The target is the immunity protein Imm1 from Anaerolineae, or possibly one domain of it.

Target sequence: MLVLATWPPMAIITEPSKEHIKAAIHALDNETHLGLSLFQADEKSEREERIVVMGGERVYAAYWPTSAEEPSFYLRDNSADTLAQVLINYGDQGELAYPAQETVEQEIALEEILYFMRHRRISAYGAWVPYETT

Starting nanobody, numbered sequentially along the chain: EVQLVESGGGVVQPGGSLRLSCVASRITYSLYFMAWYRQTPGNQRDWLATIVLGDRTMYADSVKGRFTVSRDNAKNTVYLQMNSLRPEDTALYYCRDQFTFYWGQGTLVTVSS

Backbone model:
Amino acid sequence: MLVLATWPPMAIITEPSKEHIKAAIHALDNETHLGLSLFQADEKSEREERIVVMGGERVYAAYWPTSAEEPSFYLRDNSADTLAQVLINYGDQGELAYPAQETVEQEIALEEILYFMRHRRISAYGAWVPYETT
Amino acid sequence: EVQLVESGGGVVQPGGSLRLSCVASRITYSLYFMAWYRQTPGNQRDWLATIVLGDRTMYADSVKGRFTVSRDNAKNTVYLQMNSLRPEDTALYYCRDQFTFYWGQGTLVTVSS
Repeated sequence: MLVLATWPPMAIITEPSKEHIKAAIHALDNETHLGLSLFQADEKSEREERIVVMGGERVYAAYWPTSAEEPSFYLRDNSADTLAQVLINYGDQGELAYPAQETVEQEIALEEILYFMRHRRISAYGAWVPYETT
Repeated sequence: EVQLVESGGGVVQPGGSLRLSCVASRITYSLYFMAWYRQTPGNQRDWLATIVLGDRTMYADSVKGRFTVSRDNAKNTVYLQMNSLRPEDTALYYCRDQFTFYWGQGTLVTVSS
């Protein structure tokens, strides 16, 4: 079962449509609509596999596999200015500055989420880069 | 089922230090977006510190400079190092997974002279 969560406030849509996903991505403004996640939930499973997207015009996007022994991934944009930063709003916790290359345009994140929605895994040919586990 | 387990609470005198730990109890679980909160009786849980992917950290003003959140990837554990403790730091301390919104049951810290 796929679940779309959006915040703030926390809202849940079970079995979201592609239109729900598009609307949620396009609503991100880094101010009043801060983040979303699409995750695979099973009432019998203790583990969740998910994509999280946060930001506004540019977004930070990350993927968590079901196993903690496998790396997490993030979307990278090697064409972005290596010296530029993007502020990502974490609400009451404050903001963090991310290198612009560790963020992507909303449409790139949308394409990757739709891929995950269809295939239940991240794309092997996408811009996903592993976080180092060491 | 996934449970978050806090430990390391106890009784300490003012000016003392404690190190709290947070670990997933039954499954190796990714602790990449974790926060610490505390709660006193009759109040809401107050956010203290957050650690995100890439070991980036954020702190509430009330604890900045005294508390440090960290992650030990080899142990899949998130820590809260608390220094220069004050009586007003007496509370039940919780870790939280900020993506799943799961809470632990908490660990009690008492700071008393």

All structures here were generated by a model, and their effects on binding were predicted, not measured.

## Candidate 1: I27N and T50Y

With I27N in CDR1 and T50Y in CDR2, the nanobody was a far poorer predicted binder than the starting design, which served as the first template. Ile27 had made no steady contact, whereas Thr50 had hydrogen-bonded to and rested against target Gln93. Tyrosine may have been too large for that spot, but the candidate could not be placed reliably, leaving no new contacts to inspect.

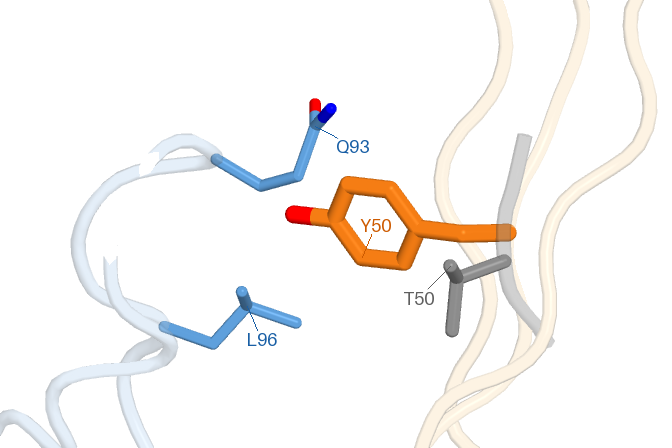
T50Y near target Gln93 and Leu96, with the old side chain gray, the new one orange and target residues blue. Only one of the repeated predictions is pictured each time, with dashes for its possible hydrogen bonds; the description keeps to bonds found in a majority of the models.

## Candidate 2: S30I, T50S and L53K

Combining S30I in CDR1 with T50S and L53K in CDR2 gave a poorer predicted binder. The pose shifted, and Ile30 met target Ser67 and Ala68, where serine had made only light contact. Ser50 kept the hydrogen bond to target Gln93 but lost threonine's close fit. Lys53 still lay against target Tyr131, though a charge may suit that aromatic neighborhood less than leucine did.

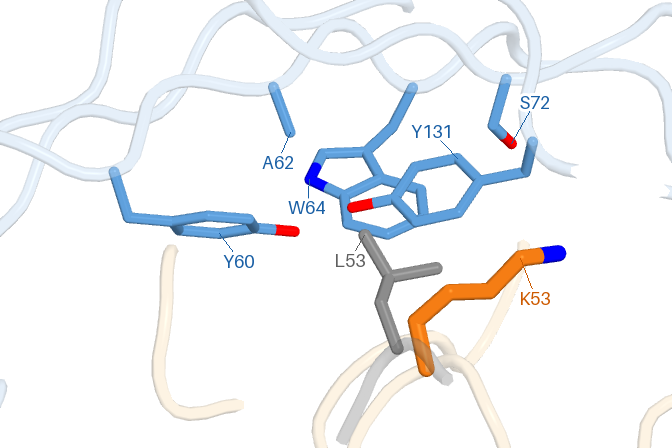
L53K with target Tyr60, Trp64 and Tyr131.

## Candidate 3: T50P and Y102E

T50P, paired with Y102E in CDR3, produced a much poorer predicted binder. No dependable pose emerged. Proline lacks the hydroxyl that Thr50 had offered target Gln93 and can distort a strand. Tyr102 had only grazed target Glu48, but a glutamate there might also have been repelled.

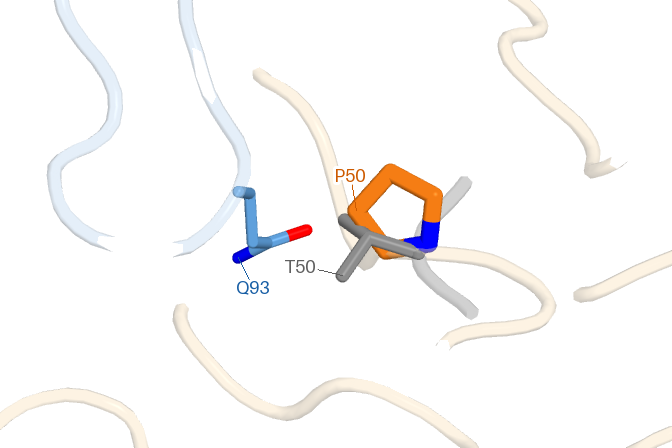
T50P beside target Gln93.

## Candidate 4: I27N and T50H

The candidate carrying I27N and T50H was a far poorer predicted binder. Its position on the target was again uncertain. Histidine can form hydrogen bonds, but its ring may not fit where Thr50 met target Gln93. Because I27N was also in candidate 1, it could have contributed to both results.

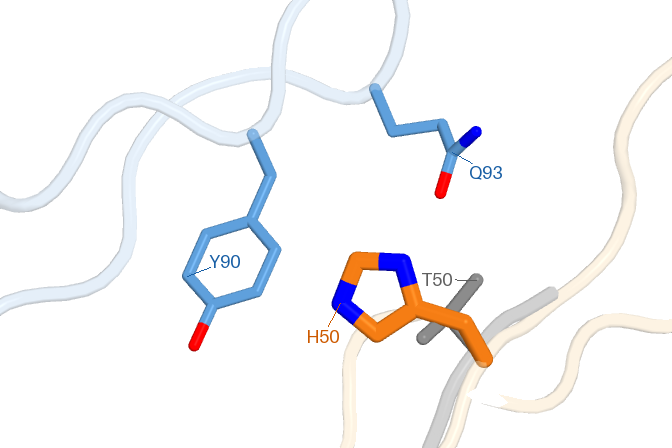
T50H near target Tyr90 and Gln93.

## Candidate 5: L53Y and R56F

Two aromatic substitutions in CDR2, L53Y and R56F, made a much poorer predicted binder. Leu53 had touched target Tyr131, while Arg56 had lain along target Leu96 and hydrogen-bonded to the backbone of target Ala97. Phenylalanine's side chain cannot make that bond, although without a trustworthy pose this explanation remained an inference.

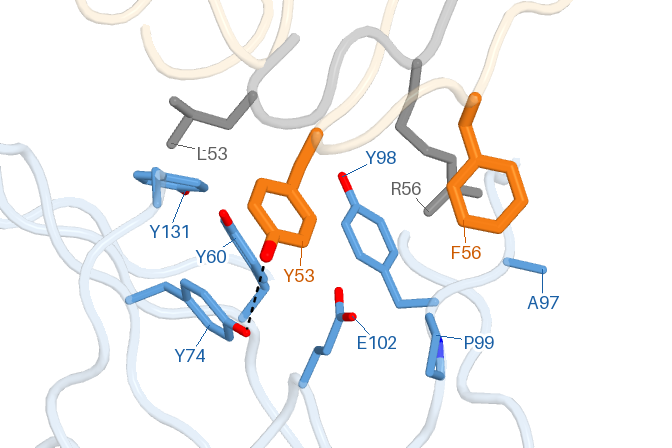
L53Y and R56F with target Ala97, Tyr98 and Tyr131.

## Candidate 6: Y32V, T57V and T100V

Y32V in CDR1, T57V in CDR2 and T100V in CDR3 left an about equally good predicted binder, and the template stayed. In a shifted pose, Val32 kept tyrosine's contact with target Trp64 and traded target Ser72 for target Val52. Val100 reached target Met10, while position 57 lost its faint contact. These hydrophobic gains may have offset losses elsewhere, including the hydrogen bond from binder Gln98 to target Gln93.

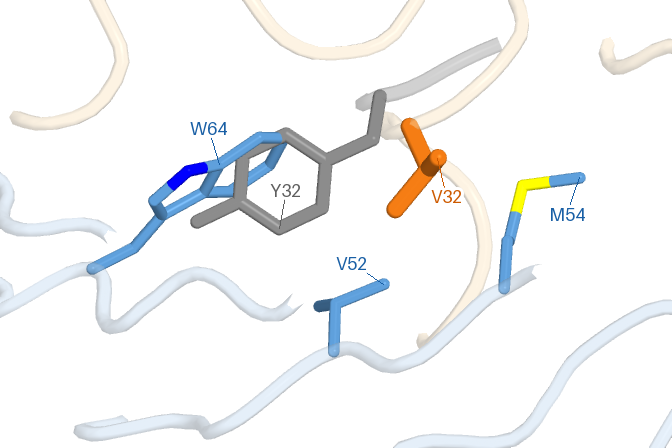
Y32V near target Val52, Met54 and Trp64, with the old binder laid onto the new pose.

## Candidate 7: T50Y and T100S

Pairing T50Y with T100S yielded a far poorer predicted binder. The model found no convincing placement. Thr100 had only brushed target Glu48 and Arg50, and serine is a mild replacement, so suspicion fell mainly on the bulky tyrosine facing target Gln93, which candidate 1 had shared.

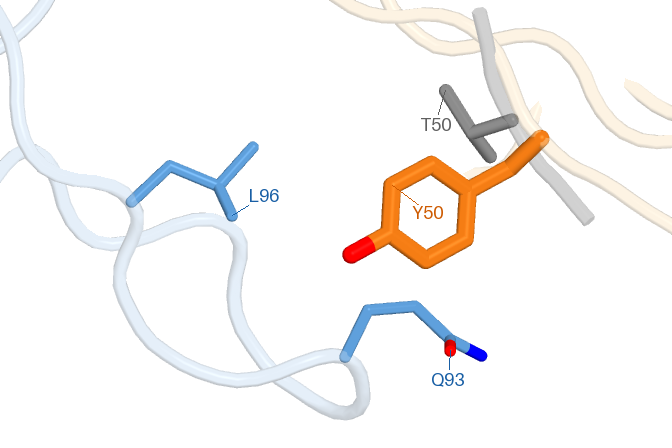
T50Y beside target Gln93 and Leu96.

## Candidate 8: T28S and T100D

T28S in CDR1 and T100D in CDR3 gave a better predicted binder, which became the template. Asp100 turned threonine's glancing contact with target Arg50 into a salt bridge, a natural pairing of opposite charges. The pose shifted, so position 28 left target Ala68 for Glu46, and binder Phe33 left target Tyr90 for Trp64. The salt bridge was a plausible source of the gain, though neither substitution was tried alone.

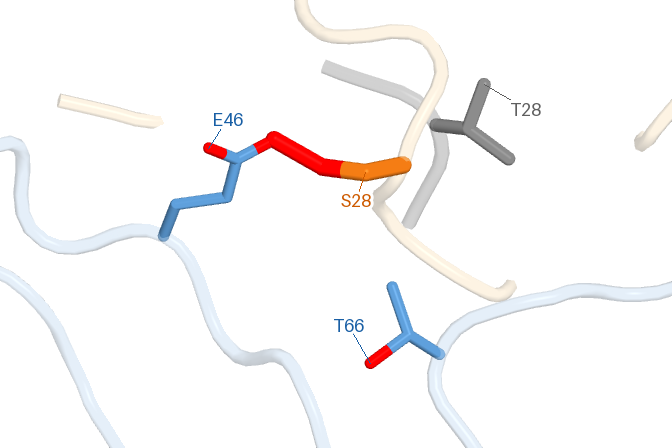
T28S near target Glu46 and Thr66, with the old binder laid onto the new pose.

## Candidate 9: Y29S and F33Y

With Y29S and F33Y in CDR1, the candidate was neither a clearly better nor a poorer predicted binder, and it was not kept. Tyr29 had lacked a steady partner, but in the shifted pose Ser29 hydrogen-bonded to target Arg50 and Trp64. Position 33 gave up target Tyr60 and Trp64 for contact with Tyr90 and a hydrogen bond to Gln93. New hydrogen bonds need not help, since polar groups must shed water to form them.

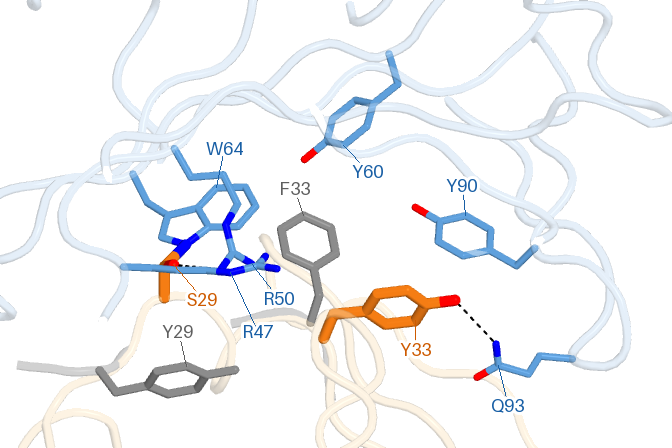
F33Y and Y29S with target Arg50, Trp64, Tyr90 and Gln93.

## Candidate 10: S30W and D100E

A poorer predicted binder resulted from S30W and D100E. Trp30 spread over target Arg47, Trp64, Ser67 and Ala68, where serine had made little contact. Glu100, however, lost the salt bridge to target Arg50 and only skimmed target Met10. Since the charge was unchanged, aspartate's shorter reach may have mattered, and the added CDR1 surface apparently did not compensate.

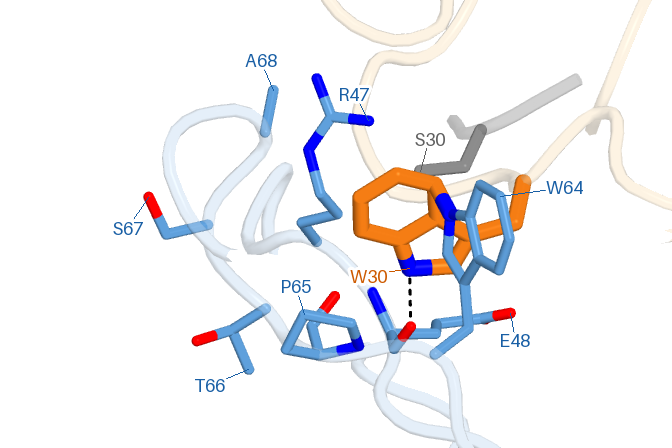
S30W among target Arg47, Trp64, Pro65, Ser67 and Ala68.

## Candidate 11: S28T and L53D

Introducing S28T and L53D made a poorer predicted binder. Thr28 lost serine's contact with target Glu46. Leu53 had rested on target Ser72 and Tyr131; Asp53 kept the latter contact and hydrogen-bonded to target Tyr60, Trp64 and Ser72. Burying a charge among aromatic rings may have cost more than those bonds returned. Binder Arg56 also lost its backbone bond to target Ala97.

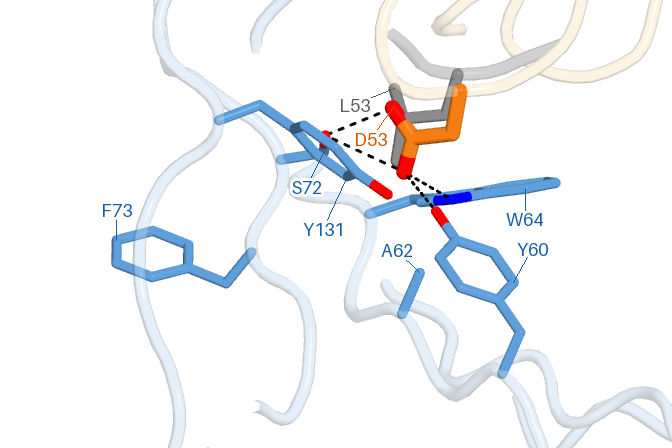
L53D with target Tyr60, Trp64, Ser72 and Tyr131.

## Candidate 12: Q98Y and F99V

The CDR3 substitutions Q98Y and F99V created a better predicted binder and were carried forward. Gln98 had hydrogen-bonded to target Gln93. Tyr98 instead bonded to target Trp7 and nestled against Trp7, Tyr90 and Gln93, using both its hydroxyl and its ring. Val99 kept phenylalanine's contacts with target Trp7 and Val52 but gave up Met54 and Trp64, perhaps leaving room for the tyrosine. Binder framework Tyr37 also gained a hydrogen bond to target Asp92.

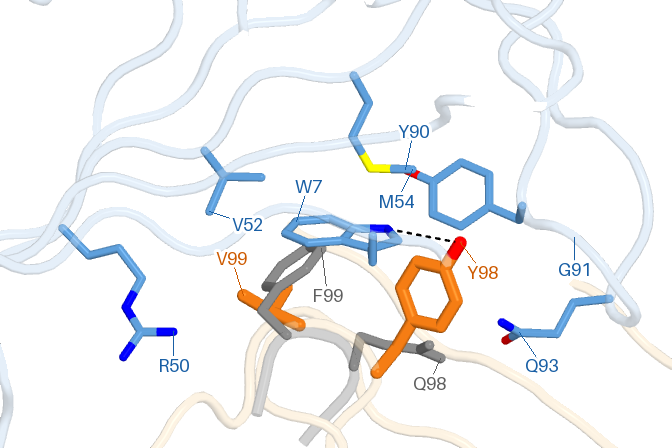
F99V and Q98Y with target Trp7, Val52, Tyr90 and Gln93.

## Candidate 13: R26S, Y29D and G54V

R26S and Y29D in CDR1, together with G54V in CDR2, gave a far poorer predicted binder. Ser26 lost arginine's contact with target Glu46, and Asp29 lost tyrosine's faint contacts, while Val54 pressed closer to target Tyr131 than glycine had. A more negative CDR1 may have suited the acidic target loop badly, and valine may have strained CDR2. Binder Tyr98 also lost its hydrogen bond to target Trp7.

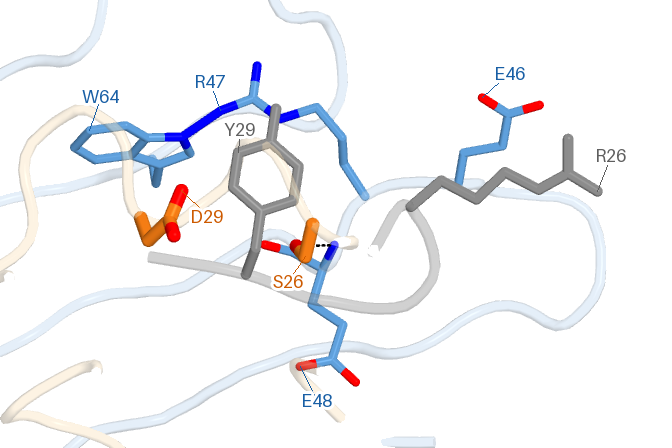
R26S and Y29D near target Glu46, Arg47 and Glu48, with the old binder laid onto the new pose.

## Candidate 14: Y29F, L53P and Y98M

The combination of Y29F, L53P and Y98M was a much poorer predicted binder. Position 29 remained peripheral, and Pro53 touched target Tyr60, Trp64 and Tyr131, though it may have constrained CDR2. The clearest loss was at position 98, where methionine merely brushed target Gln93. Lacking a ring and a hydroxyl, it reproduced none of tyrosine's interactions with target Trp7 and Tyr90.

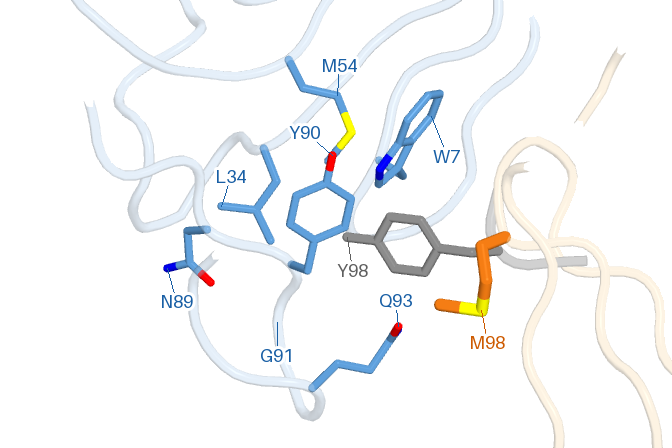
Y98M with target Trp7, Tyr90 and Gln93.

## Candidate 15: Y32T and F33W

Y32T and F33W in CDR1 led to a poorer predicted binder. Thr32 preserved the contact with target Trp64. Trp33 kept phenylalanine's contacts with target Met54 and Tyr90 but left Tyr60 and Trp64 for Trp7 and Gln93. Binder Tyr98 meanwhile lost its hold on target Trp7, suggesting that the larger ring competed with it for space.

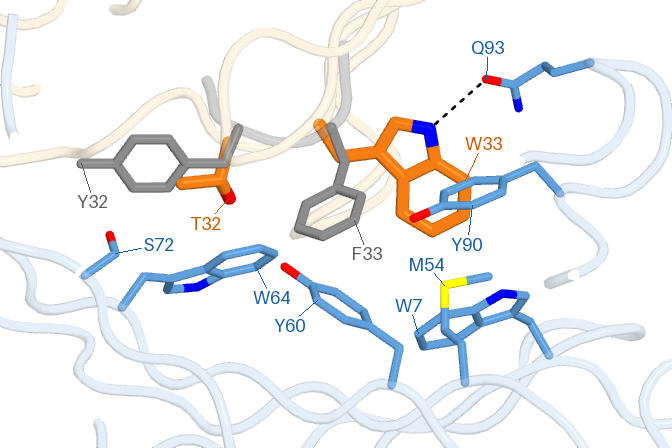
F33W and Y32T with target Trp7, Met54, Trp64 and Tyr90.

## Candidate 16: R26N, I27N and S28P

Rewriting the start of CDR1 with R26N, I27N and S28P produced a far poorer predicted binder. Both asparagines only grazed the target loop, where Arg26 had lain against target Glu46. Pro28 touched target Arg47 but lost the hydrogen bond that Ser28 made to target Glu48 in this template. Proline has no hydrogen-bond donor, which may have mattered beside this acidic loop.

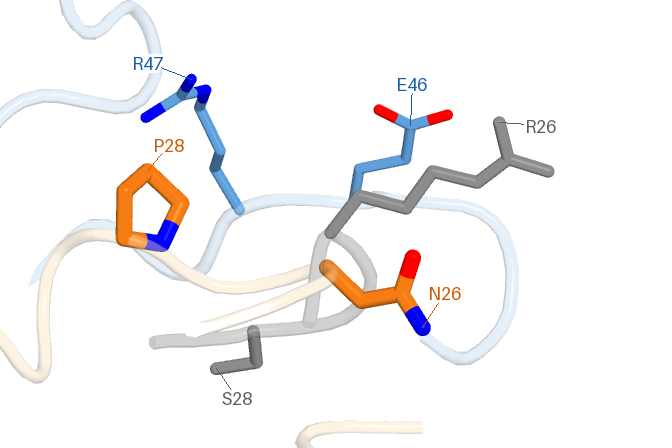
S28P and R26N near target Glu46 and Arg47, with the old binder laid onto the new pose.

## Candidate 17: R26K, L53M and F101D

A better predicted binder, and the new template, came from R26K in CDR1, L53M in CDR2 and F101D in CDR3. Met53 kept leucine's contacts with target Ser72 and Tyr131 and added Ala62 and Trp64, probably because its flexible, nonpolar chain fitted that hollow. Lys26 no longer touched target Glu46, but binder Ser28 bonded to that residue's backbone. Asp101 surrendered phenylalanine's close contacts with target Trp7 and Met10, while binder Arg96 gained a salt bridge to target Asp92. No single substitution could be credited.

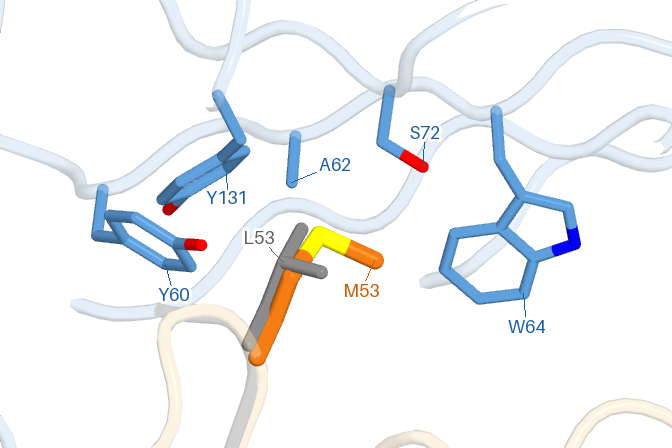
L53M with target Ala62, Trp64, Ser72 and Tyr131.

## Candidate 18: S28W, T50N and D100V

With S28W, T50N and D100V, the nanobody became a poorer predicted binder. The pose shifted, and Trp28 abandoned serine's hydrogen bonds to target Glu46 for contacts with target Val3, Phe39 and Ala41. Asn50 still bonded to target Gln93 but fitted less closely than threonine. Val100 exchanged the salt bridge to target Arg50 for contact with target Met10. The hydrophobic gains seemingly did not repay the polar losses.

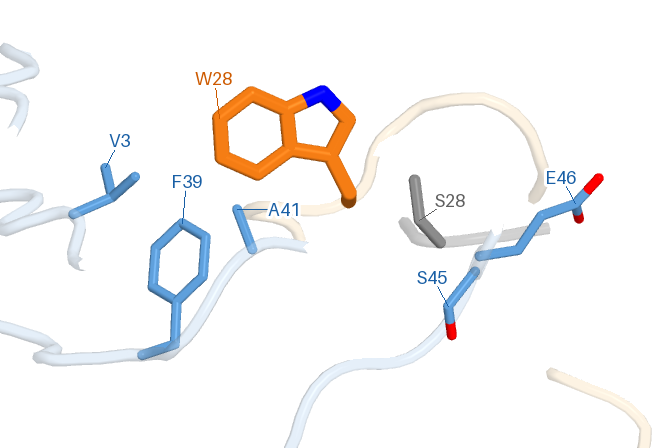
S28W near target Val3, Phe39, Ala41 and Glu46, with the old binder laid onto the new pose.

## What the predictions favor

Candidate 17 was the best overall, a far better predicted binder than the starting design, with a confidently modelled interface. It carried R26K, T28S, L53M, Q98Y, F99V, T100D and F101D.

Final sequence: EVQLVESGGGVVQPGGSLRLSCVASKISYSLYFMAWYRQTPGNQRDWLATIVMGDRTMYADSVKGRFTVSRDNAKNTVYLQMNSLRPEDTALYYCRDYVDDYWGQGTLVTVSS

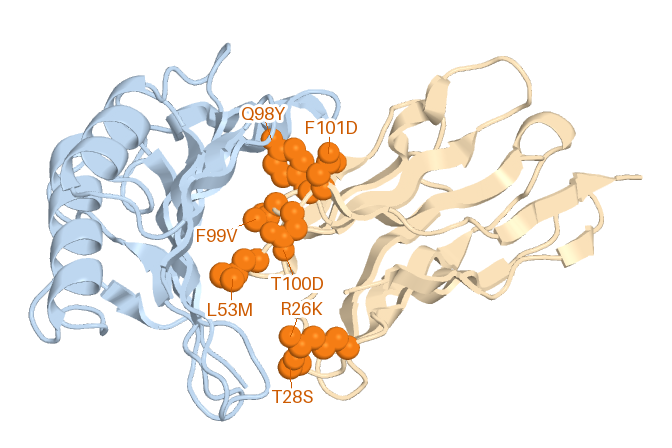
The final complex, with the target pale blue, the binder pale orange and side chains that differ from the start as orange spheres.

The predictions favor well-fitted aromatic and nonpolar side chains over the target's strands. On the binder, these were Tyr98 against target Trp7 and Tyr90, a compact Val99 against target Trp7 and Val52, Phe33 against target Met54, Tyr60 and Trp64, and a flexible Met53 between target Trp64 and Tyr131. Binder Tyr32, Val52 and Met58, never or seldom varied, extended this surface.

Around it, the predictions favor precisely placed polar groups: a small Ser28 at target Glu46, Thr50 at target Gln93, Arg56 at the backbone of target Ala97, a short acidic Asp100 at target Arg50, and Tyr37 and Arg96 at target Asp92.

Because substitutions always came in groups, the cautions are inferences. The predictions argue against rings or proline at binder position 50, a charge at 53, tryptophan at 33, asparagine at 27, and losing Tyr98 or Asp100. They also discourage adding bulk to CDR1 at the expense of established polar contacts.